# Antibody Fv variants against a cupin type-2 domain-containing protein

The target was a cupin type-2 domain-containing protein.

Target sequence: MPDDQPCRPIALPAASAPPRTKPSNYPEPFFSRMAGREKRPLGDLFGLRNFGVNLTRLVPGGESALLHRHSRQDEFVYILEGEPTLVTDQGEVALSPGHCAGFPAGGVAHQLVNRTGRDVVYLEIGDRTPGDEGSYPHDDLQATLGPDGKWIFTHKDGQPY

Starting Fv, with heavy (HC) and light (LC) chains each numbered sequentially: VH: QVQLVQSGAEVKKPGASVKVSCKAFGYPFIYYLIHWVRQAPGQGLEWVGWISPRFDLTNYAQKFQGRVTMTRDTSISTAYMELSRLRSDDTAVYYCARSGYSPRSLAIWGQGTMVTVSS VL: DIQMTQSPSSVSASVGDRVTIACRASESIYDYFNWYQQRPGKAPQLLIYAAINLQSGVPSRFSGSGSGTDFTLTINSLQPEDFATYYCQQSSGTPWTFGGGTKLEIK

Predicted complex (target, then binder):
Amino acid sequence: MPDDQPCRPIALPAASAPPRTKPSNYPEPFFSRMAGREKRPLGDLFGLRNFGVNLTRLVPGGESALLHRHSRQDEFVYILEGEPTLVTDQGEVALSPGHCAGFPAGGVAHQLVNRTGRDVVYLEIGDRTPGDEGSYPHDDLQATLGPDGKWIFTHKDGQPY
Amino acid sequence: QVQLVQSGAEVKKPGASVKVSCKAFGYPFIYYLIHWVRQAPGQGLEWVGWISPRFDLTNYAQKFQGRVTMTRDTSISTAYMELSRLRSDDTAVYYCARSGYSPRSLAIWGQGTMVTVSS
Amino acid sequence: DIQMTQSPSSVSASVGDRVTIACRASESIYDYFNWYQQRPGKAPQLLIYAAINLQSGVPSRFSGSGSGTDFTLTINSLQPEDFATYYCQQSSGTPWTFGGGTKLEIK
Repeated sequence: MPDDQPCRPIALPAASAPPRTKPSNYPEPFFSRMAGREKRPLGDLFGLRNFGVNLTRLVPGGESALLHRHSRQDEFVYILEGEPTLVTDQGEVALSPGHCAGFPAGGVAHQLVNRTGRDVVYLEIGDRTPGDEGSYPHDDLQATLGPDGKWIFTHKDGQPY
Repeated sequence: QVQLVQSGAEVKKPGASVKVSCKAFGYPFIYYLIHWVRQAPGQGLEWVGWISPRFDLTNYAQKFQGRVTMTRDTSISTAYMELSRLRSDDTAVYYCARSGYSPRSLAIWGQGTMVTVSS
Repeated sequence: DIQMTQSPSSVSASVGDRVTIACRASESIYDYFNWYQQRPGKAPQLLIYAAINLQSGVPSRFSGSGSGTDFTLTINSLQPEDFATYYCQQSSGTPWTFGGGTKLEIK
């Protein structure tokens, strides 16, 4: 029997979800910094609209994103494999499988970095509150979420990349 | 253009060591893994290991553990593979390769370095 | 180690034919699977990554299918430049491993 969608299962193994073919929406030089990240959008496969869910893998040396914070959107991560470092603008903490972290809008800047010789796998959840802005304490970058749901990246002085 | 350029062919005696270089051009070197893969004459492909240049992290196939060392010099965007205690069955073309958009694939390959081990 | 069993070891076909090459993993590797083409005397070139995705610059006559343990490379409308050896490869676990190769001969 087909599932309750045309030819779509109600559930699937998360590791079988197709990866994104474009590794990042960041402009260079930041695009290449994301080379060690593989995202598998899970939420979109099931038609979720109010938040995103990704199964994300970081190879050794990989980063989840630039160190950043959101003005309106919350984020949450749950570590499934490996030992990433959670880097914030207030310090660093080592994480391991079973650890989780939450990042409310306007809170600490954050990212995950894989400083180990083994892959890191984690579940990444973020809401889709409109009107969001991304700020980057250490990089000449700012981001504005457009009304179409797409991020617009510029220099901090507003010039395009 | 993105490319990997390897050092020239080597002829070695059993018991010696060889060090093959792989110089990267056209991309930010430290953010991509460099893999090493070898191919004996008339044979298939065999993965040796990888290095993450950013944090100098390595992973070697167990078969080579203890005989292979992968290093890099980030100032000249170059990765190295050294294989010690060479045997005649180490005779192969040694390739370096970089990941593509998928970090789990080998999209860019060097031209290969023939290493011949004979008495 | 994850073994990759590739078949056939060689195949002869005519220009315009459809050719199918199979690869089986000894355990589930999901889609951590790639196809490479190697022309004589040259380095391998990536054709398909993550089981089904065409690498940039690869002609659309190449396609990949499968997941889990059973994977297939298909070449539709074979061309003379497709003379080469084809390798499958898993990237699910270290050591990364390749299939034994399939030599494609035209004629």

All structures and binding outcomes described here are predictions, with no experimental measurements behind them.

## Round 1

HC R54S/L57D with LC Y30F ranked far worse than the starting design, which remained the baseline. HC Arg54 had formed a salt bridge with target Glu63 and a hydrogen bond to the Gly61 backbone. HC Leu57 had rested against target Pro60, Arg115 and Thr116, and LC Tyr30 against target Ala15. The variant could not be placed reliably, plausibly because it removed the ion pair and put a carboxylate beside a nonpolar proline ring.

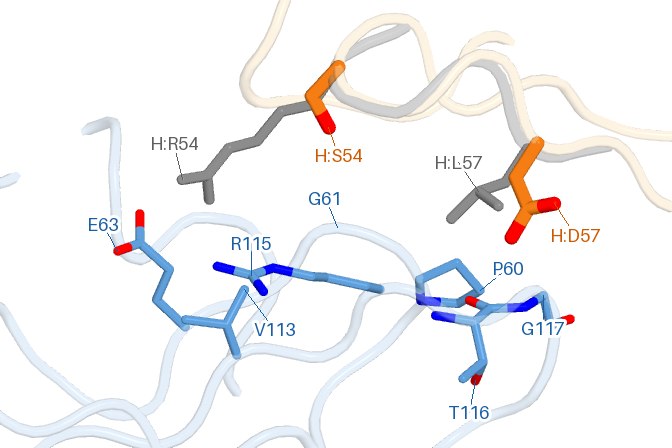
HC R54S/L57D overlaid on the baseline pose near target Pro60, Glu63 and Arg115, with old side chains gray, new ones orange and target residues blue. Each close-up shows one of several predicted models, with close polar atoms joined by dashes; some don't hold up in repeat predictions, and the text doesn't count them.

## Round 2

The calculation strongly disfavored HC Y31K/Y32N/Y101F. In the baseline, HC Tyr31 lay against target Ser32 and Arg33, HC Tyr32 against target Ala35, and HC Tyr101 against target Pro23 and Phe31. No dependable binding mode emerged. Removing two aromatic rings while bringing a lysine near target Arg33 may have been responsible.

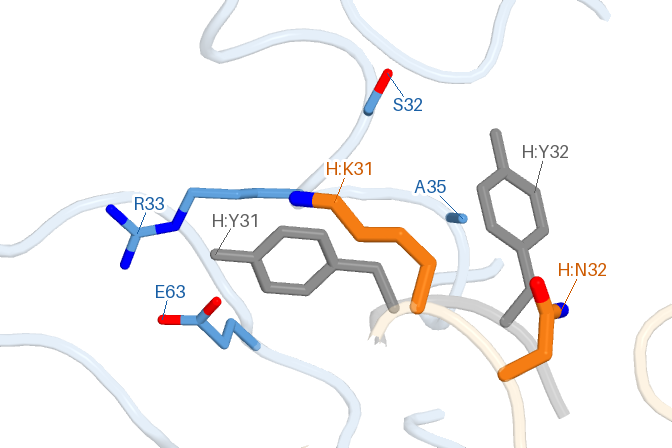
HC Y31K/Y32N with target Ser32, Arg33, Ala35 and Glu63.

## Round 3

HC P28T/F55M with LC D31E was predicted to bind much more weakly. HC Thr28 lost the proline's contact with target Ser32. HC Met55 kept target Gly61 and Arg115 but exchanged Val113 for Pro60 and Thr116, while HC Ser52 disengaged from target Pro60. LC Glu31 touched target Ser16 in place of the aspartate's salt bridge to Arg40, so conserving the charge did not conserve the interaction.

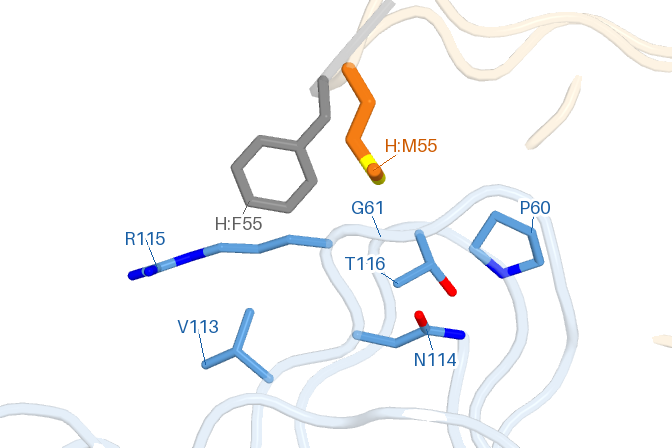
HC F55M among target Pro60, Gly61, Val113, Arg115 and Thr116.

## Round 4

HC F55Y/Y101F with LC Y32A ranked better and became the baseline. Both HC rings kept their target partners: Gly61, Val113 and Arg115 for position 55, and Pro23 and Phe31 for position 101. LC Ala32 gave up the tyrosine's contact with target Arg40 and its hydrogen bond to Arg57, and HC Arg104 switched its salt bridge from target Asp119 to Glu38. HC Phe101 may have suited its nonpolar neighbors better than tyrosine, but the contacts did not clearly explain the gain.

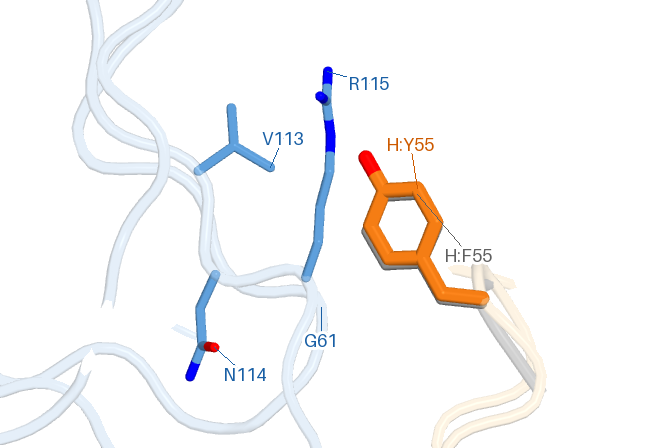
HC F55Y beside target Gly61, Val113 and Arg115.

## Round 5

Combining HC Y31V with LC D31Y/Y49S weakened predicted binding. HC Val31 still reached target Arg33 but no longer Ser32. LC Tyr31 lay along target Ala17, Pro18 and Pro19 at the expense of the salt bridge to Arg40, and framework LC Ser49 lost a glancing contact with target Thr21. The new nonpolar contacts apparently did not offset these losses and others at HC Leu33 and Ser52.

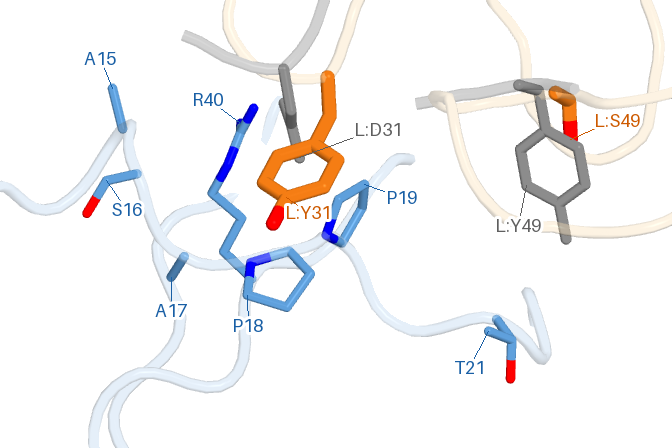
LC D31Y/Y49S with target Ala17, Pro18, Pro19, Thr21 and Arg40.

## Round 6

HC W50Y/S52G/R54Q ranked far below the baseline. HC Trp50 and Ser52 had both contacted target Pro60, the serine also hydrogen bonding to its backbone, and HC Arg54 had paired with target Glu63. The modelled complex was too uncertain to interpret. A smaller ring, a more flexible backbone and the missing charge could each have loosened CDR-H2 from this target loop.

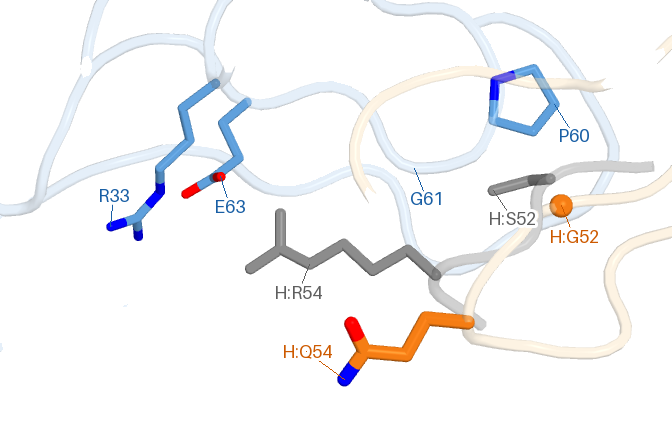
HC S52G/R54Q superimposed on the baseline pose near target Pro60, Gly61 and Glu63.

## Round 7

HC Y32F/T58I/R104H was disfavored by the calculation. HC Phe32 kept target Ala35 and added Ser32, whereas HC Ile58 lost a marginal contact with target Gly117. HC His104 stayed against target Arg57 and hydrogen bonded to Asp119, but lacked the arginine's salt bridge to Glu38. That loss may have outweighed any relief of repulsion from target Arg40 and Arg57.

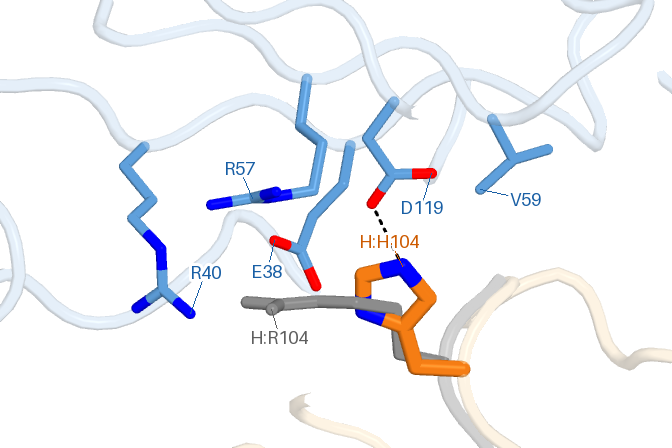
HC R104H with target Glu38, Arg40, Arg57 and Asp119.

## Round 8

Restoring two starting tyrosines, through HC F101Y and LC A32Y, gave a worse ranking. HC Tyr101 met target Pro23 and Phe31 as the phenylalanine had, and LC Tyr32 regained target Arg40 and Arg57. HC Arg104 returned from target Glu38 to Asp119, and HC Ser52 lost its hydrogen bond to the target backbone. At least one of the two reversed replacements had therefore helped in round 4.

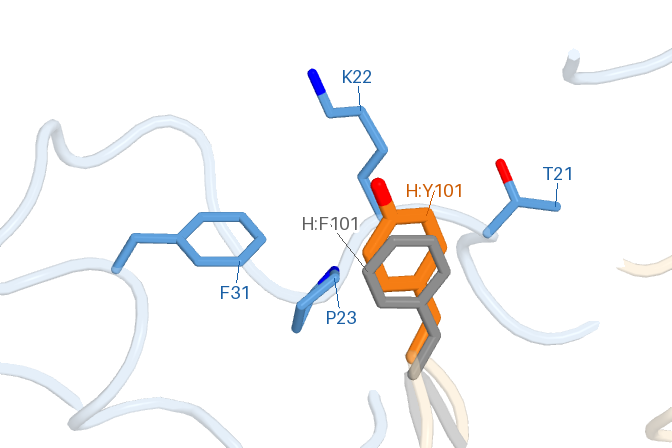
HC F101Y beside target Pro23 and Phe31.

## Round 9

Weaker binding was predicted for HC Y32F/R104H. As in round 7, HC Phe32 gained target Ser32, and HC His104 traded the salt bridge with target Glu38 for a hydrogen bond to Asp119. HC Leu33 and Leu57 also withdrew from target Pro60. The pair was thus unfavorable even without HC T58I.

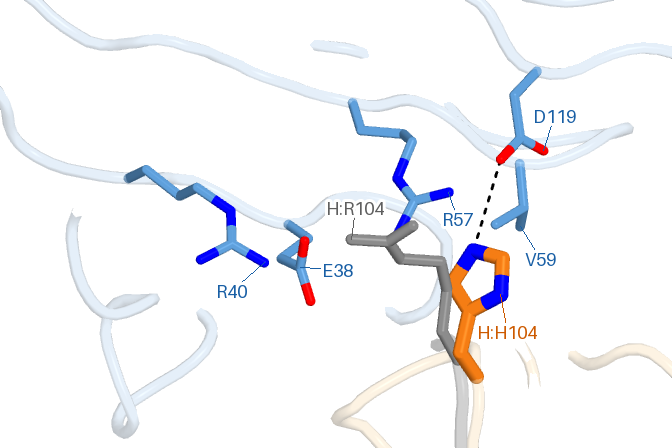
HC R104H among target Glu38, Arg57, Val59 and Asp119.

## Round 10

HC Y55F/R104H ranked worse than the baseline. HC Phe55 retained target Gly61, Val113 and Arg115, while HC His104 merely leaned on target Arg57, bonding to neither Glu38 nor Asp119. As the replacement shared by three disfavored variants, the histidine was the likely liability, although it was never tested alone.

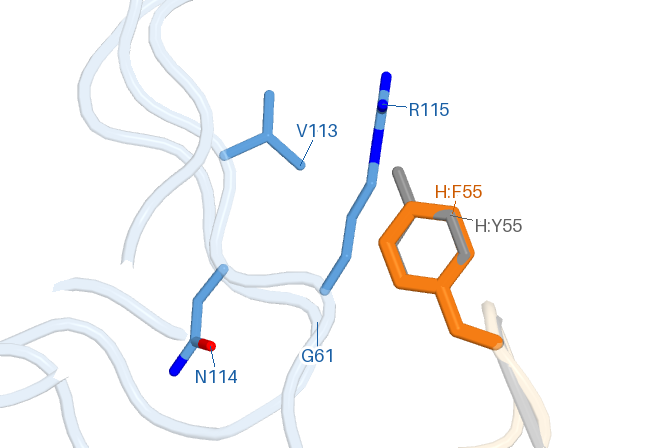
HC Y55F with target Gly61, Val113 and Arg115.

## Round 11

HC L57W/P103Y was heavily disfavored. HC Leu57 had contacted target Pro60, Arg115 and Thr116, and HC Pro103 had fitted against target Gly36, Arg37, Glu38 and Val59. The variant had no trustworthy placement. The larger rings may not have fitted, and removing the proline may also have changed the shape of CDR-H3.

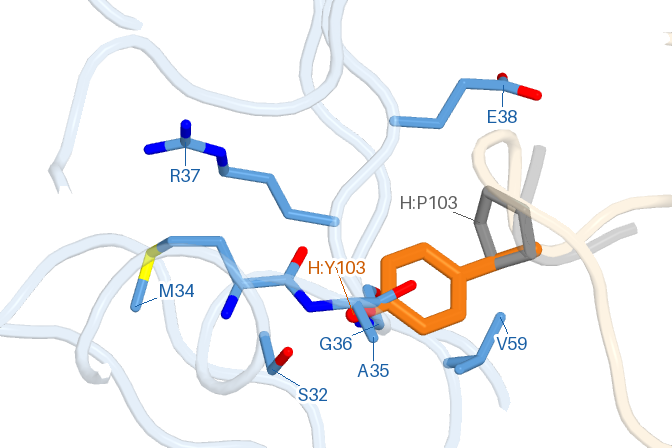
HC P103Y laid onto the baseline pose near target Gly36, Arg37, Glu38 and Val59.

## Round 12

HC Y55F/R104Y with LC A32Y was predicted to bind more tightly and was carried forward as the baseline. HC Phe55 kept the same partners. HC Tyr104 lay across target Glu38, Arg57 and Val59 and hydrogen bonded to Asp119, without the arginine's positive charge near Arg40 and Arg57. Where alanine had made no lasting contact, LC Tyr32 hydrogen bonded to target Glu38, Arg40 and Arg57.

This patch of mixed charge probably suited large neutral rings whose hydroxyls can both donate and accept hydrogen bonds. LC Tyr32 had been part of a disfavored variant in round 8, so its value may have depended on the residue at HC 104.

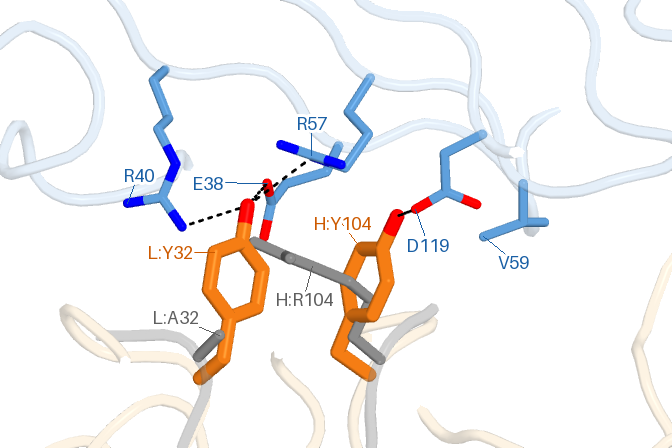
HC R104Y and LC A32Y with target Glu38, Arg40, Arg57, Val59 and Asp119.

## Round 13

The calculation favored HC Y32F/S52A, which became the baseline. HC Phe32 preserved the contacts with target Ser32 and Ala35, and HC Ala52 stayed against target Pro60 without the serine's hydrogen bond. Nearby, HC Phe101 extended to target Ser32 and Ala35, and HC Tyr104 settled against target Asp119. Shedding two hydroxyls may have allowed a closer fit and lowered the cost of displacing water.

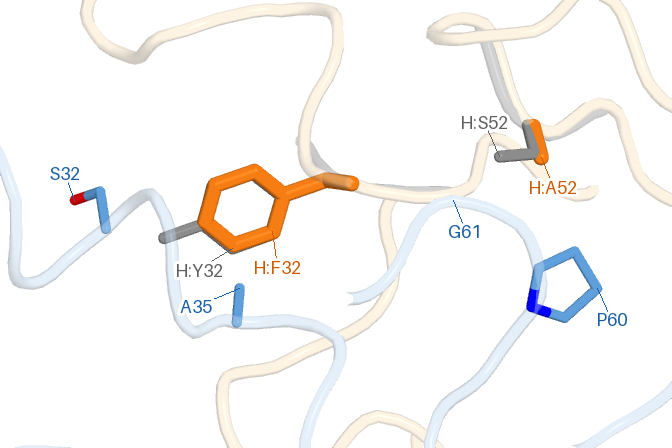
HC Y32F/S52A with target Ser32, Ala35, Pro60 and Gly61.

## Round 14

With HC A52I/F55Y, predicted binding fell sharply. HC Ile52 still touched target Pro60, but HC Tyr55 lost target Val113, HC Arg54 lost target Gly61, and HC Phe101 lost target Phe31. Because tyrosine at HC 55 had been tolerated in round 4, the likelier cause was the branched isoleucine wedging the surfaces apart.

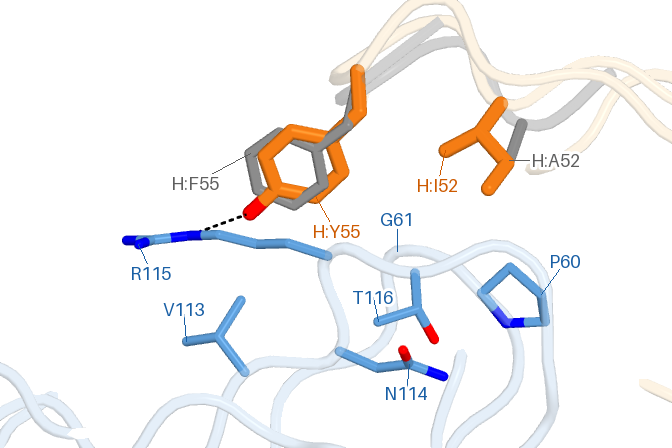
HC A52I/F55Y beside target Pro60, Gly61, Val113 and Arg115.

## Round 15

HC Y31R/F32M/F101Y ranked worse. HC Arg31 gained a salt bridge to target Glu63 but brought positive charge next to Arg33, and HC Met32 kept target Ala35 while losing Ser32. HC Tyr101 added a hydrogen bond to target Ser32, although CDR-H3 lost some close contact with target Glu38 and Asp119. The added polar interactions seemingly did not repay the repulsion and poorer fit.

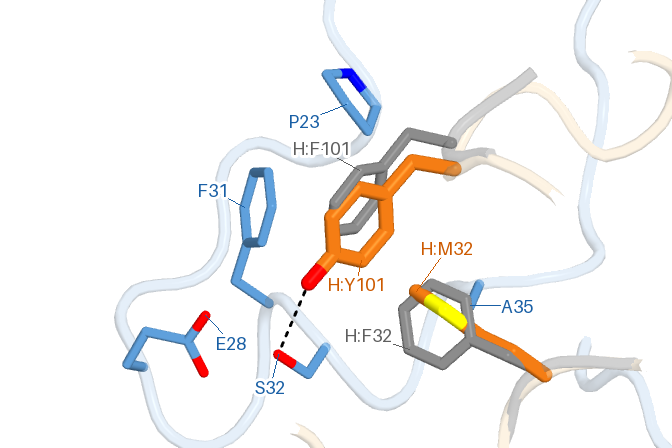
HC F32M/F101Y with target Pro23, Phe31, Ser32 and Ala35.

## Round 16

HC A52S/S99T with LC G93S ranked about level with the baseline, which was retained. HC Ser52 recovered the hydrogen bond to the target Pro60 backbone, while HC 99 and LC 93 had no persistent target contact before or after. Serine and alanine thus appeared similarly acceptable at HC 52, hinting that HC Phe32 mattered more in round 13.

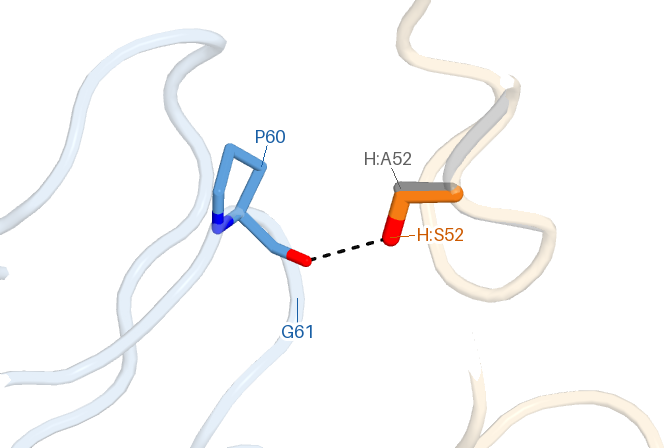
HC A52S next to target Pro60 and Gly61.

## Round 17

Much weaker binding was predicted for HC R54N/F55N/Y104D. These replacements removed the arginine paired with target Glu63, the ring against target Gly61, Val113 and Arg115, and the ring spanning target Glu38, Arg57, Val59 and Asp119. No reliable complex was obtained. Beyond those losses, HC Asp104 may have been repelled by target Glu38 and Asp119.

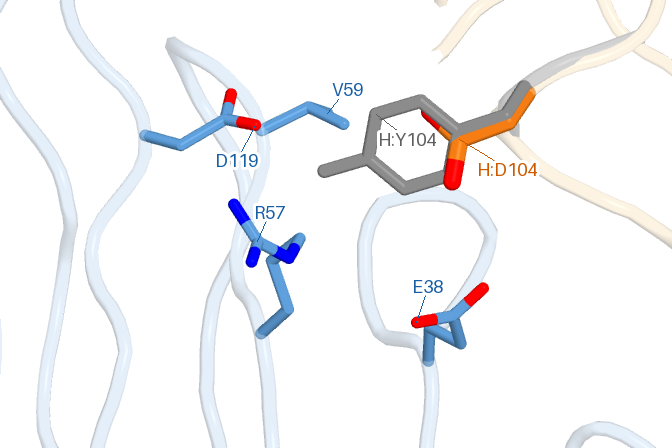
HC Y104D overlaid on the baseline pose with target Glu38, Arg57, Val59 and Asp119.

## Final design and predicted preferences

The round 13 design was the best overall and ranked far better than the start. It carried HC Y32F/S52A/Y101F/R104Y, with HC 55 and LC 32 back at their starting residues, and its interface was modelled with confidence.

Final sequence: VH: QVQLVQSGAEVKKPGASVKVSCKAFGYPFIYFLIHWVRQAPGQGLEWVGWIAPRFDLTNYAQKFQGRVTMTRDTSISTAYMELSRLRSDDTAVYYCARSGFSPYSLAIWGQGTMVTVSS VL: DIQMTQSPSSVSASVGDRVTIACRASESIYDYFNWYQQRPGKAPQLLIYAAINLQSGVPSRFSGSGSGTDFTLTINSLQPEDFATYYCQQSSGTPWTFGGGTKLEIK

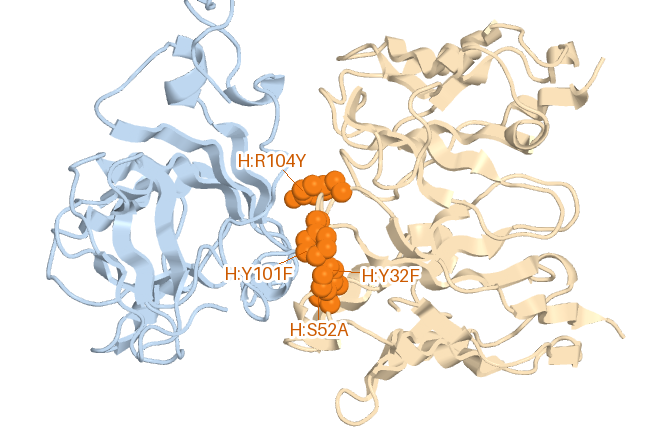
The final complex, with the target pale blue, the binder pale orange and side chains that differ from the start as orange spheres.

The predictions favored a largely aromatic binder surface covering three target regions, although replacements were always combined and individual roles remain inferred. At the charged patch of target Glu38, Arg40, Arg57 and Asp119, they favored hydrogen-bonding tyrosines at HC 104 and LC 32 together, with LC Asp31 paired to target Arg40. Around target Pro23 and Phe31 to Ala35, they favored phenylalanine at HC 32 and 101, alongside HC Tyr31. At the target Pro60–Glu63 loop, they favored alanine or serine at HC 52, flanked by HC Trp50, Leu57 and an aromatic ring at HC 55, with HC Arg54 reaching target Glu63.

The calculation disfavored variants that added bulk at HC 52, 57 or 103, placed histidine or aspartate at HC 104, removed the rings at HC 31, 32 or 55, or gave up the salt bridges of HC Arg54 and LC Asp31.